# Nanobody mutations at the surface of a cupin domain

The surface this nanobody covered on its target, a cupin type-2 domain-containing protein, was a patch of largely hydrophobic β-strands, bordered by a short helix and by loops rich in proline and charged residues. All structures and binding effects here were predictions from modelled interfaces, and none was measured.

Target sequence: MQIDPRTPTTKNPPEQFTGDVWLDPIASPRDEGQRMIVAKVRFAPGARTAWHSHALGQTLHITQGVAWVQPRGQEKVEATAGQTLYCPPGEEHWHGATPDSFMEHIAMLDAADDPATTTTWLEHVNDEDYRAVLRPPG

Starting nanobody: QLQLVESGGGLVQAGGSMRLSCAASGTIFQLALGWHRQAPGKQRELVAKIFAGRTTIDDSVKGRFTISRDNTKNTVYLQMNSLKVEDTAVYYCAAWPIFFNGTYYWGQGTQVTVSS

Folding the sequences together gives this model.
């Protein structure tokens, strides 16, 4: 057992994000057979990812604030602290904070065999899609 | 900014062994890591990569080269055995982030020269 050293928070790049977004690593594969990648990600108000997909899927657990999330071709949905979202392998989506507050989530995913193919980043989310009407809670 | 510094290169006789090291200025925890080489007049090519305990080794060096990492020292290694004259090249350490399409981080390179 070991306690990992603290790592500095990094700012996520504008090529894949709109607004200010920060990442803190939590877990990465350490031995053969492990694939798990976990990070804490914090979004400033109005900030969001570009459209993207994960080869082996992604689970998001909201820890603070309110997230907006939209799968491609579907209506935008809202998730709050304590909720967990699952994005299946290959599903294009985006997520981010609302215009009014910070949002923080834990991101959990499996690394692909070729780690460069783990995430496919697409176009930025324009303001029209970002402000689109939410799907009512079901 | 992550910085990568290679060491361990130099002159070695054919059939010999050499170990390259690459020290990172920060954590390599969520990075994929690899070694590339560029021989005179050739394009830079992947030699070996490691992520998640899995390794990929180029066929031209399979069975002779081994890649490993030490996350507590933020260091990646290339063990080169049974060296051949055609392994002569500048060897570059590389790292890239997993969560997003990031720029590769490259070291300055270290020369390996294999003499017959």
């Amino acid at each position: 057992m070991q306690i990992d050293p603290r790592t500095p928070t990094t700012k996520n790049p504008p090529e894949q994000f709109t607004g200010d977004v920060w990442l803190d690593p939590i877990a990465s594969p350490r031995d053969e057979g492990q694939r798990m990648i976990v990070a804490k990600v914090r979004f400033a108000p109005g900030a969001r990812t570009a459209w993207h997909s994960h080869a082996l899927g992604q689970t998001l657990h909201i820890t603070q604030g309110v997230a907006w999330v939209q799968p491609r071709g579907q209506e935008k949905v809202e998730a709050t602290a304590g909720q967990t979202l699952y994005c299946p392998p290959g599903e294009e989506h985006w997520h981010g904070a609302t215009p009014d507050s910070f949002m923080e989530h834990i991101a959990m995913l499996d690394a692909a065999d070729d780690p460069a193919t783990t995430t496919t980043w697409l176009e930025h989310v324009n303001d029209e899609d970002y402000r689109a009407v939410l799907r009512p809670p079901g | 900014q992550l910085q990568l510094v290679e060491s361990g290169g130099g002159l070695v006789q054919a059939g010999g062994s050499m170990r390259l090291s690459c020290a990172a200025s920060g954590t390599i925890f969520q990075l994929a890591l690899g070694w590339h080489r560029q021989a005179p007049g050739k394009q830079r090519e992947l030699v070996a990569k490691i992520f998640a305990g899995r390794t990929t080794i180029d066929d031209s060096v399979k069975g002779r080269f081994t890649i490993s990492r030490d996350n507590t020292k933020n260091t990646v290694y290339l063990q080169m055995n049974s060296l051949k004259v055609e392994d002569t090249a500048v060897y570059y350490c590389a790292a890239w982030p997993i969560f997003f399409n990031g720029t590769y981080y490259w070291g300055q390179g270290t020369q390996v020269t294999v003499s017959s």

Numbering is sequential along each chain and follows no antibody scheme. Each round mutated the best design so far.

## Round 1: F99I

The calculation favored F99I in CDR3, and it was carried forward. The starting nanobody had no reliable placement on the target, whereas I99 rested against target I37 and made a backbone hydrogen bond to target W121. A compact, branched side chain may have suited these hydrophobic strands better than an aromatic ring.

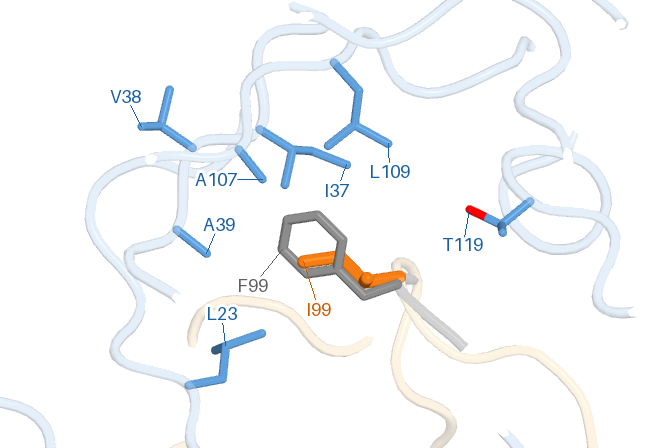
F99I near target L23, I37 and A39, with the old side chain gray, the new one orange and target residues blue. In every panel, a dashed line is a polar contact in that particular model; some don't hold up in repeat predictions, and the text doesn't count them.

## Round 2: A52N

A52N in CDR2 ranked far worse and was dropped. Alanine had sat against target P29, its backbone hydrogen-bonded to that of target E32. With asparagine, the complex could not be modelled with confidence, suggesting that a larger, polar group fit poorly where the backbones met.

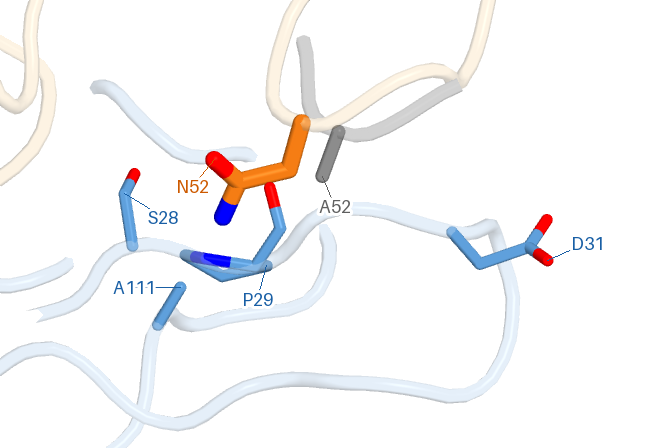
A52N overlaid on the earlier design's pose, beside target S28, P29 and D31.

## Round 3: R54M

R54M, also in CDR2, underperformed in silico, so arginine stayed. R54 had leaned on target E32, although it also lay near the positive charge of target R35. Methionine removed that possible repulsion but left the binding mode uncertain, so arginine's charge may have helped more than it hurt.

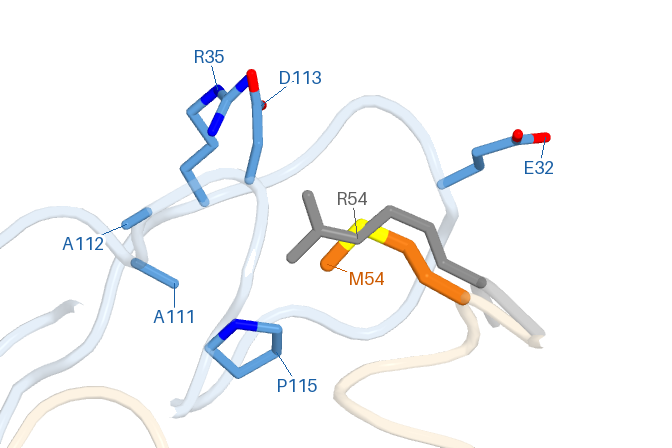
R54M superimposed on the earlier pose, with target E32, R35 and D113.

## Round 4: R54D

R54D was strongly disfavored by the calculation and was discarded. Aspartate could in principle have paired with target R35, but no dependable pose emerged. Arginine's neighbor, target E32, was itself acidic, which may have made a short, negative side chain unwelcome.

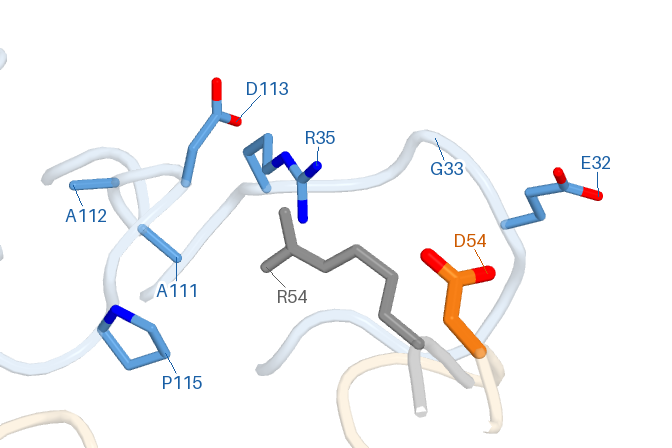
R54D with target E32, R35 and D113.

## Round 5: Q30H

Q30H in CDR1 ranked better and joined F99I. Glutamine had touched target P25 and hydrogen-bonded to the backbone of target A27 and V38. Histidine lay against target T7, P25 and A27 and hydrogen-bonded to target S28, probably benefiting from a flat ring that can do both jobs.

Elsewhere, binder F29 exchanged target A27 and S28 for P5. Binder I99 gained target L23 and P25 while losing its backbone bond to W121.

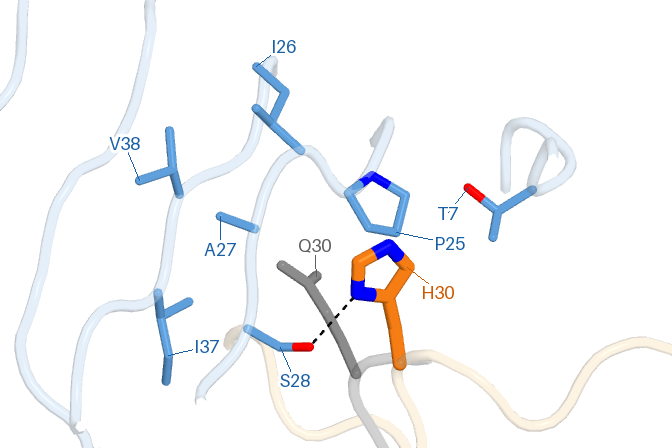
Q30H among target T7, P25, A27 and S28.

## Round 6: F29I

F29I in CDR1 outperformed the best design so far in silico and was kept. Isoleucine met the same target residues as phenylalanine had, D4, P5 and R30, while binder R54 lost contact with target E32. These contacts did not explain the gain.

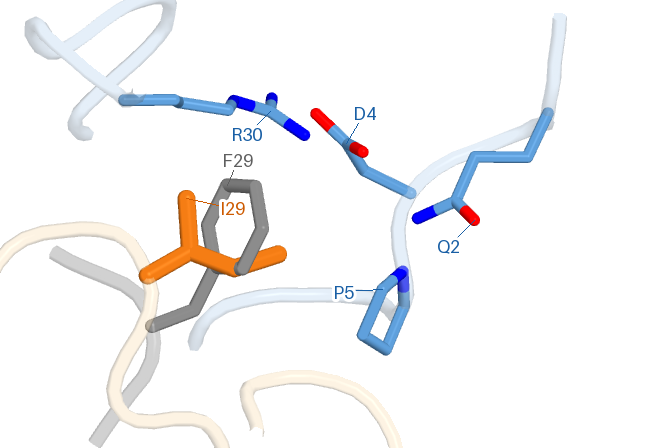
F29I beside target D4, P5 and R30.

## Round 7: R54E

With R54E the design ranked worse, and arginine was retained. Glutamate replaced the like charge near target R35 with an opposite one, yet only grazed that residue. Binder K49 also lost its salt bridge to target D114. The surrounding acidic loops plausibly outweighed any attraction to R35.

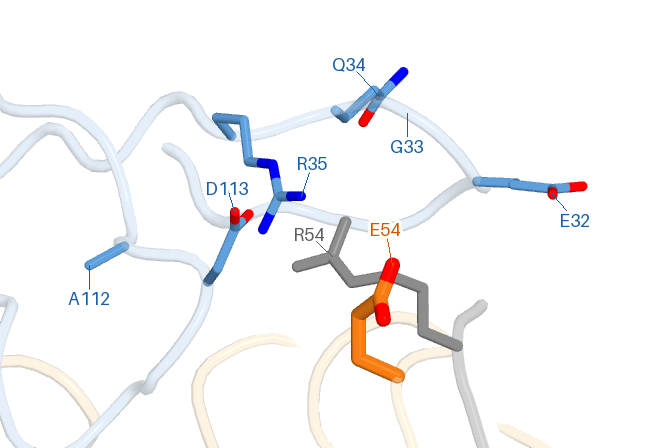
R54E near target E32, R35 and D113.

## Round 8: F100Y

F100Y in CDR3 left the ranking essentially unchanged and was not adopted. Tyrosine preserved phenylalanine's contacts with target P13 and L23, added target N12, and hydrogen-bonded to target T10. The extra interactions may only have repaid the cost of taking a hydroxyl out of water.

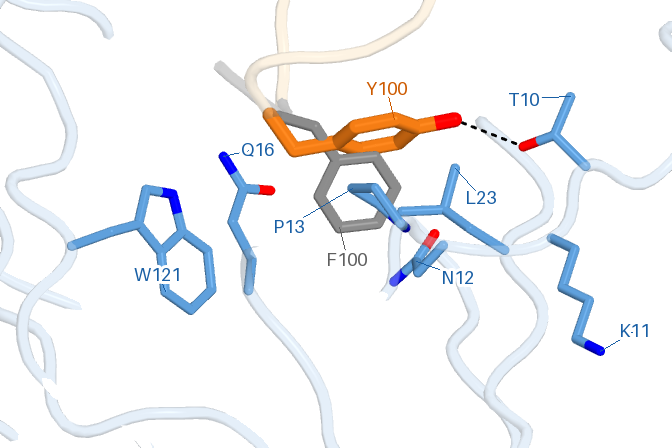
F100Y with target T10, N12, P13 and L23.

## Round 9: A52Y

The calculation disfavored A52Y, so alanine remained. Tyrosine still touched target P29 and reached target I37, A111 and P115, while binder H30 gained target I26. However, the backbone bond to target E32 disappeared, as did the salt bridge from binder K49 to target D114. The added surface apparently did not make up for those polar interactions.

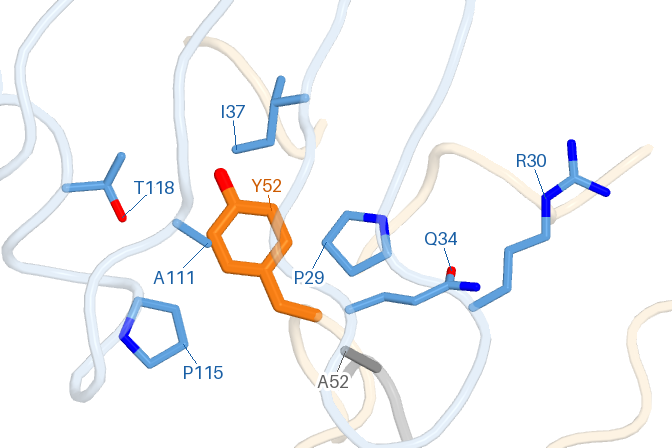
A52Y amid target P29, I37, A111 and P115.

## Round 10: W96L

W96L in CDR3 ranked better and was carried forward. Tryptophan had merely brushed target P115, whereas leucine settled against P115 and A116 in the short helix.

Binder I99 gained target A39, binder R54 regained target E32, and binder F100 made a backbone hydrogen bond to target W121. Binder N101 lost its backbone bond to target Q16. The smaller side chain may have let CDR3 seat more closely.

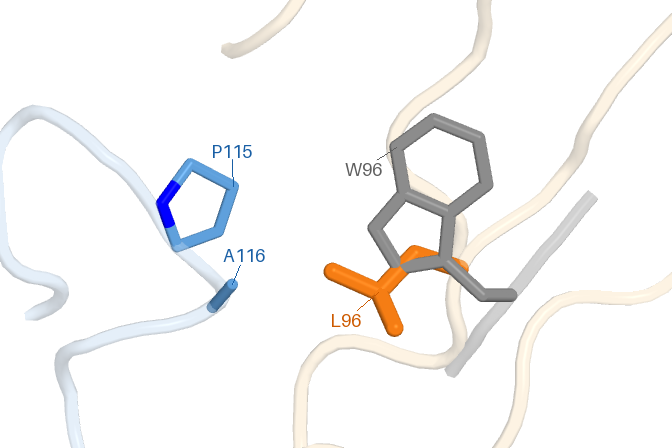
W96L next to target P115 and A116.

## Round 11: F100Y

F100Y, now alongside L96, again ranked about level, and phenylalanine stayed. F100 had contacted target N12, P13, F17 and L23. Tyrosine kept P13 and L23 and picked up target Q16, but gave up N12, F17 and the backbone bond to target W121. Either ring seemed adequate, perhaps because both covered P13 and L23.

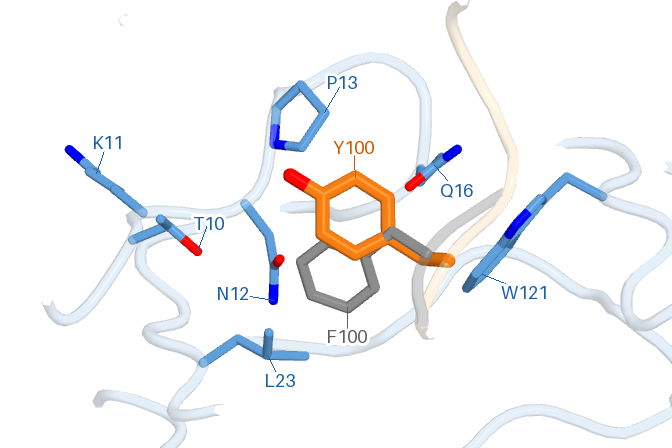
F100Y near target N12, P13, Q16, L23 and W121.

## Round 12: H30Q

The reversion H30Q underperformed by a wide margin in silico and was rejected. Glutamine held on to target P25 and S28, including the S28 hydrogen bond, but lacked histidine's contacts with target T7 and A27. Binder I29 lost target D4 and P5, and binder L96 lost target P115, although binder N101 gained a hydrogen bond to that proline's backbone. The S28 bond alone therefore seemed insufficient without the ring.

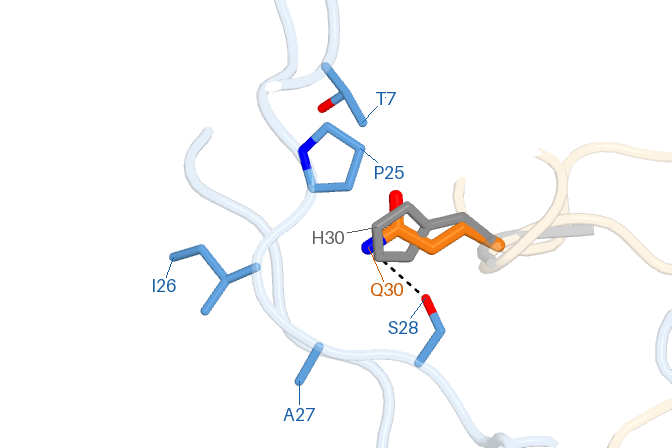
H30Q beside target T7, P25, A27 and S28.

## Round 13: A52W

A52W ranked far worse and was set aside. Tryptophan lay against target P29 and R30 and hydrogen-bonded to the P29 backbone, but alanine's backbone bond to target E32 was gone. Binder I29 also lost target R30, and binder R54 lost target E32. The bulky indole probably made its contacts at its neighbors' expense.

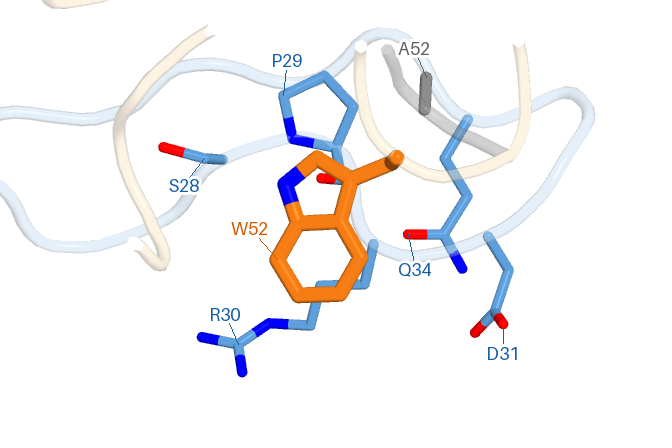
A52W with target P29, R30 and D31.

## Round 14: H30L

The calculation heavily disfavored H30L, leaving histidine in place. Where histidine had engaged target T7, P25, A27 and S28, leucine found no lasting partner, and binder I29 came away from target D4, P5 and R30. Hydrophobicity alone appeared unable to hold CDR1 at this partly polar site.

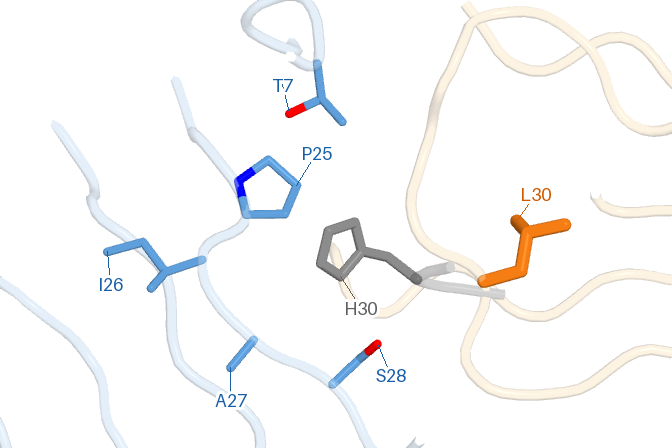
H30L among target T7, P25, A27 and S28.

## Round 15: R54K

R54K made no appreciable difference to the ranking and was not kept. By this stage arginine, still near target R35, touched target E32 and formed a salt bridge with target D113 and a hydrogen bond to its backbone. Lysine made no consistent contact, so direct interactions did not explain the tie. Together with the methionine, aspartate and glutamate results, it suggested that positive charge mattered more than any particular pairing.

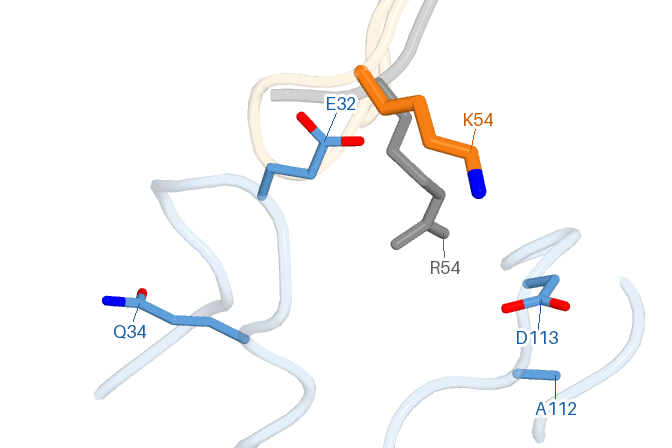
R54K near target E32, Q34 and D113.

## The resulting design: F29I+Q30H+W96L+F99I

The best design overall came from round 10. It ranked far better than the starting nanobody, and its interface was predicted with moderate confidence.

Final sequence: QLQLVESGGGLVQAGGSMRLSCAASGTIIHLALGWHRQAPGKQRELVAKIFAGRTTIDDSVKGRFTISRDNTKNTVYLQMNSLKVEDTAVYYCAALPIIFNGTYYWGQGTQVTVSS

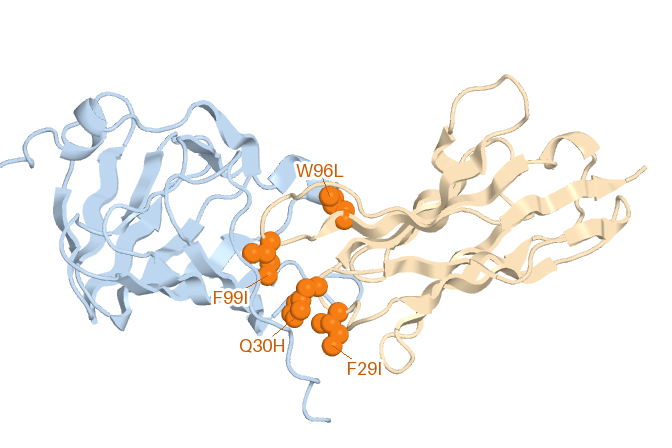
The whole final complex, with the target pale blue, the binder pale orange and side chains that differ from the start as orange spheres.

## What this target wanted from a binder

On the target's strands and helix, the predictions favored medium-sized aliphatic side chains in CDR3. Binder I99 covered target L23, P25, I37 and A39, while binder L96 met target P115 and A116. Binder position 100 accepted phenylalanine or tyrosine against target P13 and L23.

In CDR1, the calculation preferred histidine at position 30, combining ring contacts with a hydrogen bond to target S28, and isoleucine at 29. In CDR2, it preferred a small alanine at 52 beside target P29, and arginine or lysine at 54 near the acidic loops. Binder T27, F51, I98 and N101 also contributed contacts but were never varied.

The choices to avoid, by these predictions, were the original aromatics at binder positions 29, 96 and 99, glutamine or leucine at 30, larger side chains at 52, and loss of the positive charge at 54.